# Fitting a nanobody to a polar face of a DUF1508 protein

How do you grip a surface that offers so little grease? That was the problem posed by this site on a bacterial DUF1508 domain-containing protein. Its strands and loops were rich in serine, threonine and asparagine, with scattered hydrophobic side chains such as isoleucine and tyrosine. Polar groups are comfortable in water, so a binder has to repay every one it buries.

Our target: MENPKFELYKSSANSQYYFRLKAVNGKITLSSEGYIAKQSCKDGIASVKQNAPDEQRFERRQNNGSYTFVLKARNGEIIGRSQSYTSPASRDTGIDSVKEDAPNATVDDLC

Our starting nanobody: QVQLQESGGGLVQPGGSLRLSCAASGTILSEFFGGWYRQAPGKERELVASIDPDGYTDYAESVEGRFTISRDNVKNTLYLQMNSLKPEDTAMYYCRDEHHDSWGQGTQVTVSS

Predicted starting complex, target first:
């Protein structure tokens, strides 16, 4: 029903800025670390859009009985991280969602 | 800065129920992915249930239909309702916030007759 989107928001807990990518069904497929400056968070979104089409930028992980992935910029910096999945199949579906959604997702500034 | 305090474990008979709680401070659980993990003796820790900021949930196959994860945003507390408990559910249970890689002391659940 909805288009995929980034939501940009400011955390009430620590006053830092975060983004998250939502698929059309509303599920969050990628989340950022906190940014002190709003512009840095916007730059992070731009970096996700640039890097998400490249399969080589995704690193699959398995820790603490869960399956995750991170998305990296070319310099190796992590620019987004997944939720924890209970199976590798659902983790891989999440990767595919980010690859397809991020490049053209709109940005909803909730600040 | 982030503190997560698990509680609600105990000794229960097979078929019984328990509700685990995870009180959080220094973070807002409704902003991040939350999860319940368990670790039985001699086994690796495993994710059993998760909830995202919008309330979407997921469960490990071994607990689906018996366990329910939920969150109270006013109290900033994560819950795990465990029904139809089996001896194989015996473990130390932990909660975790996706952006804070810390573990609490956990709460022990023991299911035996």
């Amino acid at each position: 029903m909805e288009n995929p989107k980034f939501e940009l928001y400011k955390s009430s807990a620590n006053s830092q800025y975060y983004f998250r990518l939502k698929a059309v069904n509303g599920k969050i497929t990628l989340s950022s670390e906190g940014y002190i400056a709003k512009q840095s968070c916007k730059d992070g979104i731009a970096s996700v859009k640039q890097n998400a089409p490249d399969e080589q930028r995704f690193e699959r992980r398995q820790n603490n009985g869960s399956y995750t992935f991170v998305l990296k910029a070319r310099n190796g910096e992590i620019i987004g991280r997944s939720q924890s999945y209970t199976s590798p199949a659902s983790r891989d579906t999440g990767i595919d969602s980010v690859k397809e959604d991020a490049p053209n997702a709109t940005v909803d500034d909730l600040c | 800065q982030v503190q997560l305090q698990e509680s609600g474990g105990g000794l229960v008979q097979p078929g019984g129920s328990l509700r685990l709680s995870c009180a959080a401070s220094g973070t807002i659980l409704s902003e991040f992915f939350g999860g319940w993990y368990r670790q039985a003796p001699g086994k690796e820790r495993e994710l059993v249930a998760s909830i995202d900021p919008d309330g979407y949930t997921d469960y490990a196959e071994s607990v689906e239909g018996r366990f329910t994860i939920s969150r109270d945003n006013v109290k900033n507390t994560l819950y795990l309702q465990m029904n139809s408990l089996k001896p194989e559910d015996t473990a130390m249970y932990y909660c975790r916030d996706e952006h804070h890689d810390s573990w609490g002391q956990g709460t022990q659940v023991t299911v035996s007759s």

Residues are numbered sequentially along each chain, not by an antibody scheme. All the structures and binding effects you will meet were model predictions, and experiments might tell a different story.

At the outset, the binder's CDR1 lay near the target's Tyr9, Ser11 and Tyr18, its CDR2 reached Lys22 through Ile28 and also Thr86, and its framework met the loops around Asn64 and Ser84. Each mutant was built on the running best and compared with it.

## F33Y/H99L

We began with F33Y in CDR1 and H99L in CDR3, and the mutant drew level with the start in silico. The binder's Tyr33 kept phenylalanine's contact with target Gln83 and added target Ile28. Position 99 traded the target's Glu33 for Tyr18, a natural partner for leucine. The altered packing brought no net gain, so neither replacement was kept.

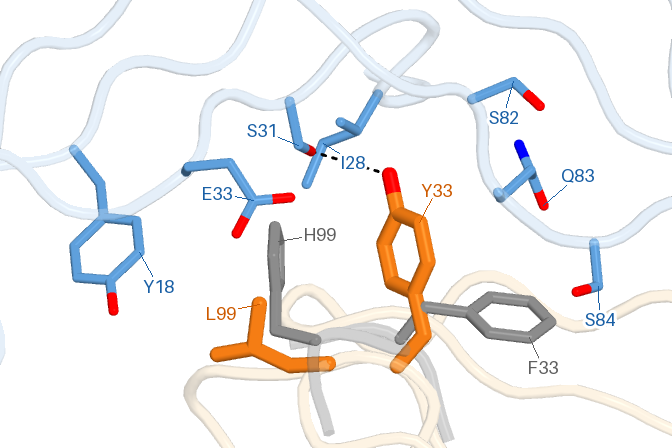
F33Y/H99L near target Tyr18, Ile28, Glu33 and Gln83, with old side chains gray, new ones orange and target residues blue. The close-ups each come from a single predicted structure, whose polar contacts are dashed; the description keeps to bonds found in a majority of the models.

## D58T/H99M

Pairing D58T in CDR2 with H99M in CDR3 was predicted to strengthen binding. The binder's Asp58 had hydrogen-bonded to target Thr86, whereas threonine only grazed Thr86 and Gln83. Methionine gave up histidine's contact with target Glu33 and brushed Tyr18, Ser31 and Ser32. These lighter contacts did not explain the gain, and neither replacement could be credited alone. The pair became the running best.

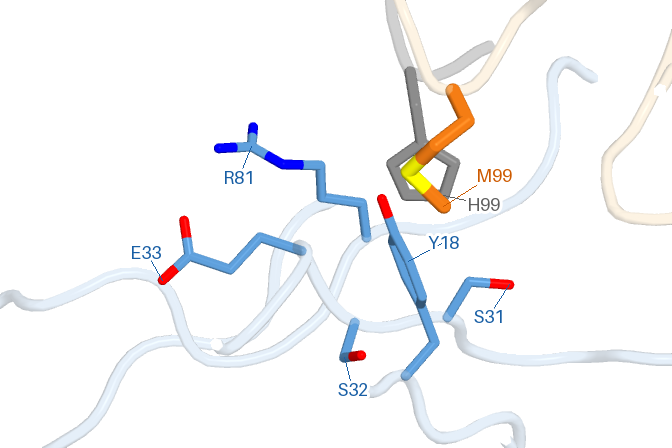
H99M beside target Tyr18, Ser31, Ser32 and Glu33.

## F33W/Y56N

With F33W in CDR1 and Y56N in CDR2, the mutant underperformed badly in silico. No reliable binding arrangement emerged. Before the change, the binder's Phe33 had rested against target Ile28 and Gln83, while its Tyr56 lay across target Gly26 and Lys27 and hydrogen-bonded to the Asn25 backbone. Asparagine has neither the reach nor the flat ring of tyrosine, though the enlarged position 33 was also a suspect. Both were dropped.

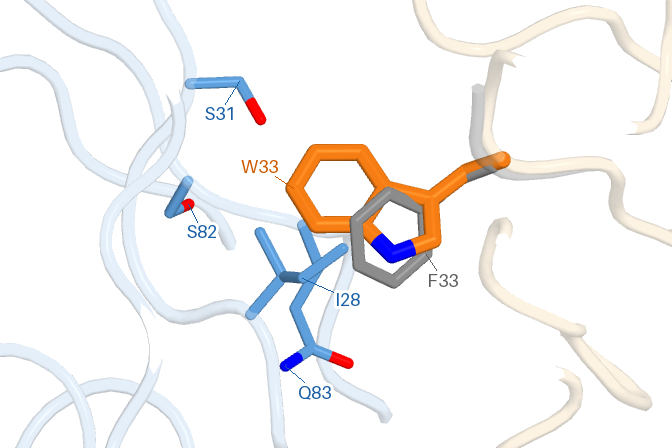
F33W with target Ile28, Ser31 and Gln83.

## F33W

On its own, F33W was predicted to weaken binding. The larger CDR1 ring retained target Ile28 and Gln83 and added Ser31, and the binder's Glu31 gained a hydrogen bond to target Ser12. Extra contact evidently did not guarantee a better fit, and phenylalanine stayed. Because this loss was milder than the previous one, Y56N had probably done damage of its own.

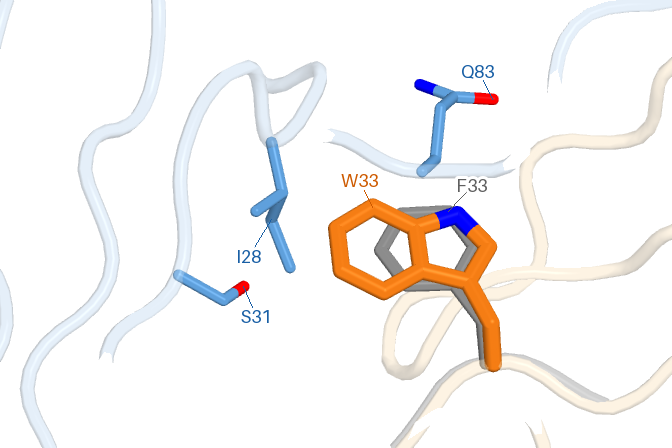
F33W alongside target Ile28, Ser31 and Gln83.

## R96T

The CDR3 replacement R96T brought a steep fall in predicted binding. The binder's Arg96 had only skimmed target Asn64, Ser66 and Ser84, yet with threonine the complex could not be modelled with confidence. Such faint contacts did not account for so large an effect. Perhaps the long, charged side chain supported the nanobody's own binding surface. Arginine was retained.

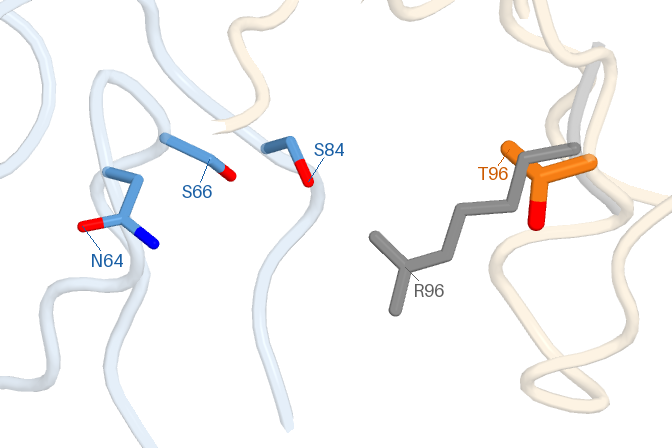
R96T near target Asn64, Ser66 and Ser84.

## S50V

Next came S50V in CDR2, which outperformed the running best in silico. Serine and valine both made only glancing contact with target Ser84, so no new interaction explained it. Valine favors strand conformations and may have firmed up the binder locally. It was carried forward.

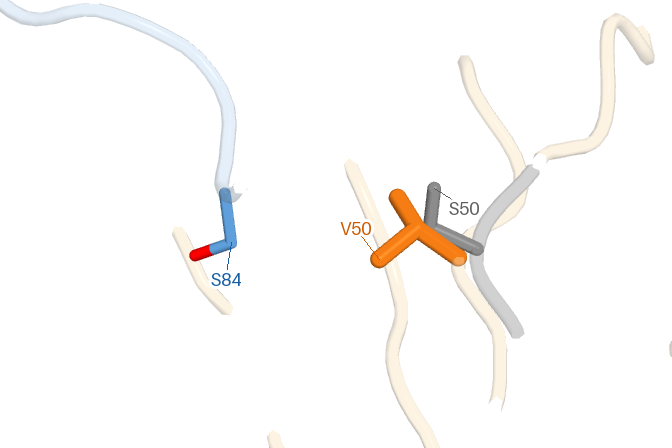
S50V next to target Ser84.

## F33W

Applied to the design carrying Val50, F33W left predicted binding about unchanged. Where phenylalanine met target Ile28 and Gln83, tryptophan also covered Leu30, Ser31 and Ser82. The same CDR1 replacement had been unfavorable with Ser50, which suggested that its fit depended on the surrounding binder residues. A tie left Phe33 in place.

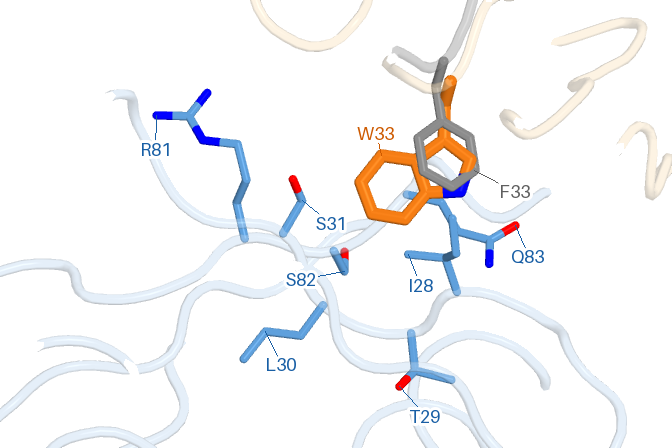
F33W among target Ile28, Leu30, Ser31, Ser82 and Gln83.

## E31S/F33Y/M99I

Combining E31S and F33Y in CDR1 with M99I in CDR3 was predicted to weaken binding severely. The mutant had no dependable docked structure. The binder's Glu31 had hydrogen-bonded to target Ser11 and the Ser12 backbone, and through its own backbone to Tyr9. Serine was probably too short to preserve that network. But Phe33, against target Ile28 and Gln83, and Met99, by then against target Tyr18, had changed too, so the blame could not be assigned. None was kept.

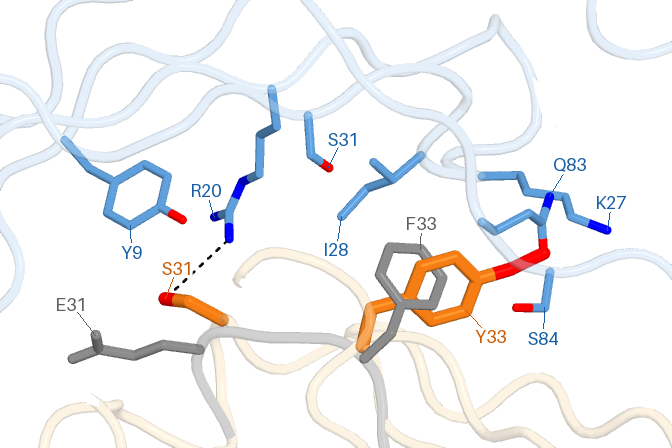
E31S/F33Y with target Tyr9, Arg20, Ile28 and Gln83.

## D54N

The mutant carrying D54N in CDR2 underperformed in silico. The binder's Asp54 had formed a salt bridge with target Lys22, and asparagine instead hydrogen-bonded to the target's Gly26 backbone. Since the two side chains are nearly the same size, the likely cause was the missing negative charge. Aspartate stayed.

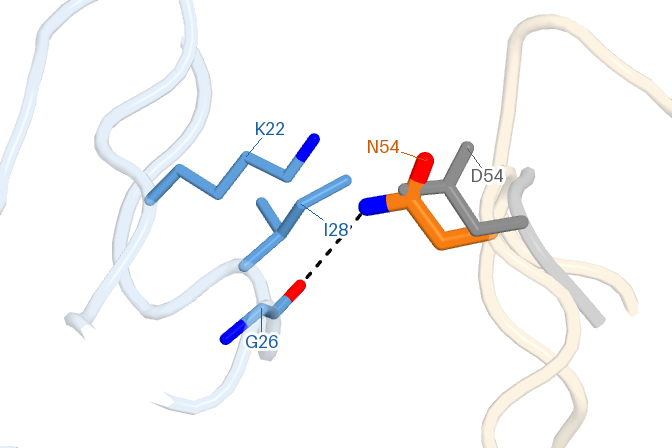
D54N near target Lys22, Gly26 and Ile28.

## F33W/G34S/T58E

Together, F33W and G34S in CDR1 and T58E in CDR2 outperformed the running best in silico. Where threonine had hardly reached the target, Glu58 hydrogen-bonded to its Gln83, Thr86 and Ser90 and to the Thr86 backbone, while leaning against Tyr85 and Thr86. A carboxylate on a longer arm suits such a cluster of donors.

The binder's Trp33 again spread from target Ile28 and Gln83 onto Leu30, Ser31 and Ser82, while position 34 made no lasting contact as glycine or serine. Elsewhere, the binder's Phe32 moved from target Tyr18 to Ser31 and Arg81, and its Arg96 gained a hydrogen bond to target Ser84. F33W alone had been neutral, making Glu58 an attractive explanation, but it was never separated from G34S. All three replacements were carried forward.

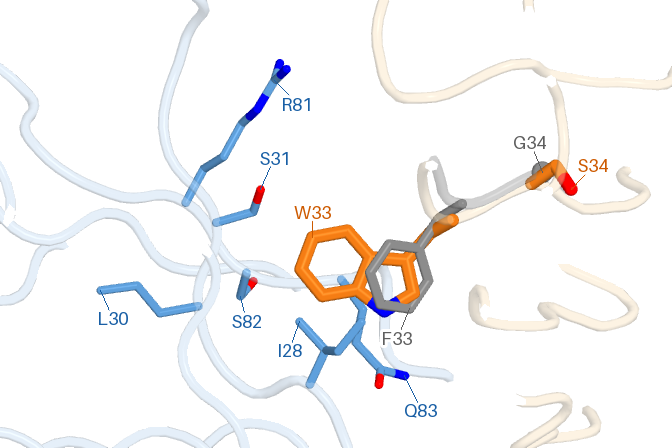
F33W/G34S with target Ile28, Leu30, Ser31, Arg81 and Gln83.

## H100N

In CDR3, H100N was predicted to strengthen binding. Histidine had just brushed target Asn14, and asparagine had no persistent partner on the target. The contacts left this gain unexplained, although a smaller polar residue may have suited the loop. This mutant became the running best.

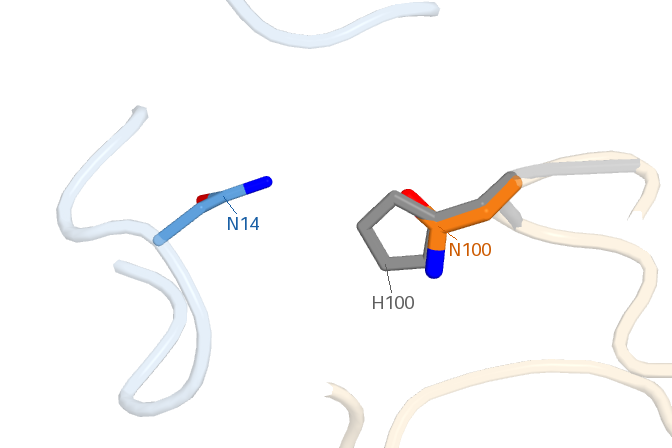
H100N near target Asn14.

## F32M/D52H/D54S

Predicted binding weakened sharply with F32M in CDR1 plus D52H and D54S in CDR2. The binder's Met32 kept target Ser31 but lost Arg81. Its His52 preserved aspartate's hydrogen bond to the target's Ile28 backbone, added another to Gln83, and pressed against Lys27 and Ile28. Ser54, like Asn54 earlier, exchanged the salt bridge to target Lys22 for a bond to the Gly26 backbone.

The binder's Glu58 also let go of target Tyr85 and its hydrogen bonds to Thr86, despite new CDR1 contacts elsewhere. Removing acids beside the target's lysines plausibly contributed, though no replacement was isolated. The mutant was discarded.

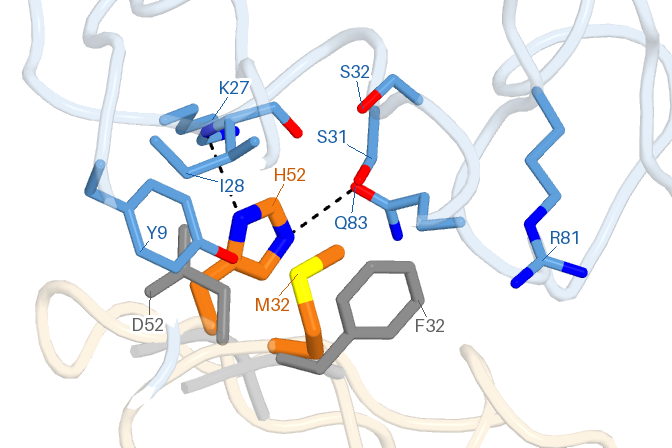
F32M/D52H with target Lys27, Ile28, Ser31, Arg81 and Gln83.

## F32H/W33F/Y56V

F32H and W33F in CDR1, joined by Y56V in CDR2, underperformed by a wide margin in silico. The binder's His32 left target Ser31 and Arg81 for Tyr18, and Phe33 shrank back to target Ile28 and Gln83. Val56 lost tyrosine's whole hold on the target's Asn25 to Lys27 loop. Framework contacts shifted too, and a new salt bridge from the binder's Glu58 to target Lys27 did not rescue the mutant. Losing aromatic surface at several points probably mattered, and the running best stood.

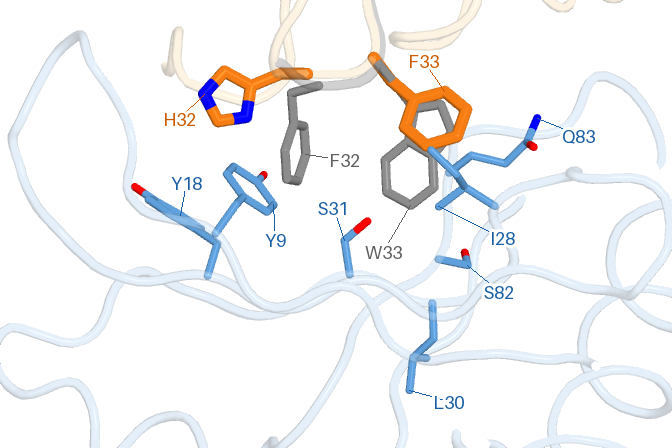
W33F/F32H among target Tyr18, Ile28, Leu30, Ser31 and Gln83.

## E58D/Y59W/R96G

The combination of E58D and Y59W in CDR2 with R96G in CDR3 was predicted to weaken binding greatly. The binder's Asp58 kept the charge but lost glutamate's hydrogen-bond network, merely grazing target Thr86, presumably for want of reach. Position 59 only skimmed that same threonine with either ring. Gly96 gave up the hydrogen bond to target Ser84, and the binder's Phe32 slipped back to target Tyr18. Given the earlier R96T result, losing arginine could have explained much of the decline. All three were dropped.

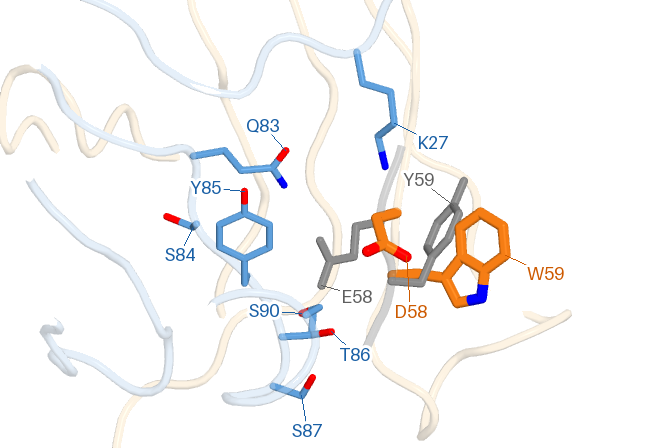
E58D/Y59W near target Gln83, Tyr85, Thr86 and Ser90.

## I28Y

I28Y in CDR1 neither outperformed nor underperformed the running best in silico. Tyrosine rested against target Ser12 and Ala13 just as isoleucine had, while the binder's Leu47 lost a backbone hydrogen bond to target Gly65. Those small loop residues apparently offered a ring nothing extra, so isoleucine remained.

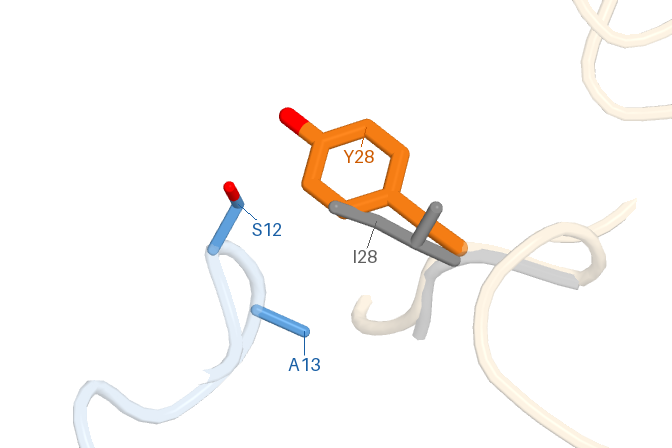
I28Y beside target Ser12 and Ala13.

## F32W

Enlarging a CDR1 ring with F32W was predicted to weaken binding. Tryptophan kept target Ser31 and reached Tyr18 and Ser32, but it lost phenylalanine's contact with Arg81. The binder's Met99 also lost its backbone hydrogen bond to that arginine. The extra bulk may have disturbed this corner of the interface, and Phe32 was retained.

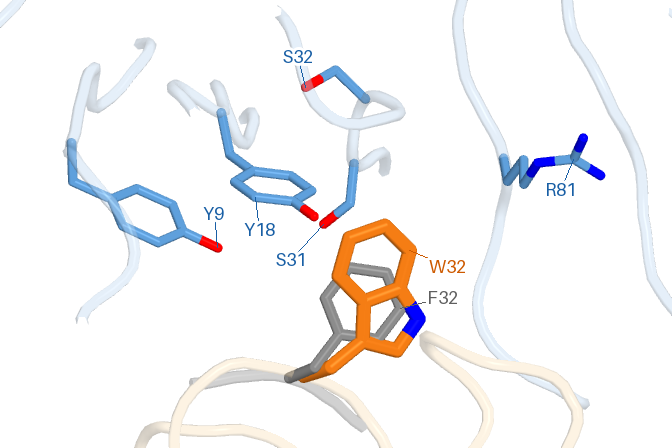
F32W among target Tyr18, Ser31, Ser32 and Arg81.

## What this target wanted

The overall best was the design reached with H100N. It carried F33W/G34S/S50V/D58E/H99M/H100N relative to the start, which it far outperformed in silico, and its interface was modelled with confidence.

Its sequence: QVQLQESGGGLVQPGGSLRLSCAASGTILSEFWSGWYRQAPGKERELVAVIDPDGYTEYAESVEGRFTISRDNVKNTLYLQMNSLKPEDTAMYYCRDEMNDSWGQGTQVTVSS

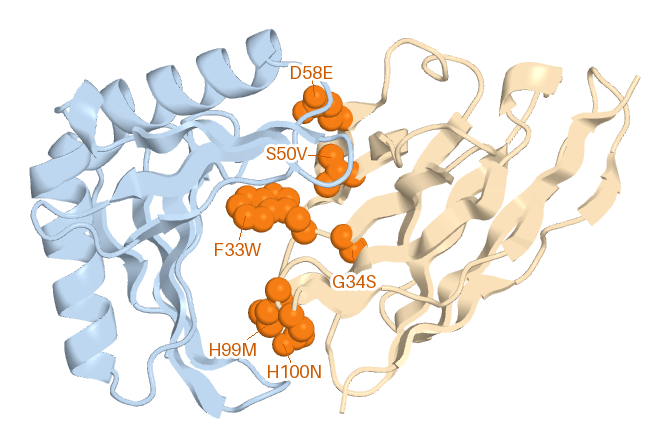
The whole final complex, with the target pale blue, the binder pale orange and side chains that differ from the start as orange spheres.

So what should you take away? The predictions favored acids placed to meet the target's polar groups: the binder's Asp54 at target Lys22, its Glu58 at target Gln83, Thr86 and Ser90, and its Glu31 at target Ser11 and Ser12. Only Asp54 was tested in isolation.

They also favored rings of the appropriate size, with the binder's Phe32 against target Ser31 and Arg81 and its Tyr56 across the target's Asn25 to Lys27 loop. Trp33 covered the target's Ile28, Leu30 and Gln83, but advanced only in company with other replacements.

Around target Asn64, Gly65 and Ser84, the modelled interface rested on the binder's framework residues Tyr37, Arg45, Leu47 and Trp103, together with Arg96 and Glu98 in CDR3, while its Met99 lay against target Tyr18. Val50 and Asn100 were preferred despite having little or no contact.

The predictions argued against neutralizing the binder's Asp54, removing Arg96, enlarging Phe32 and, less directly, shrinking Tyr56. On this polar face, they favored matching charge, reach and shape over simply adding contact.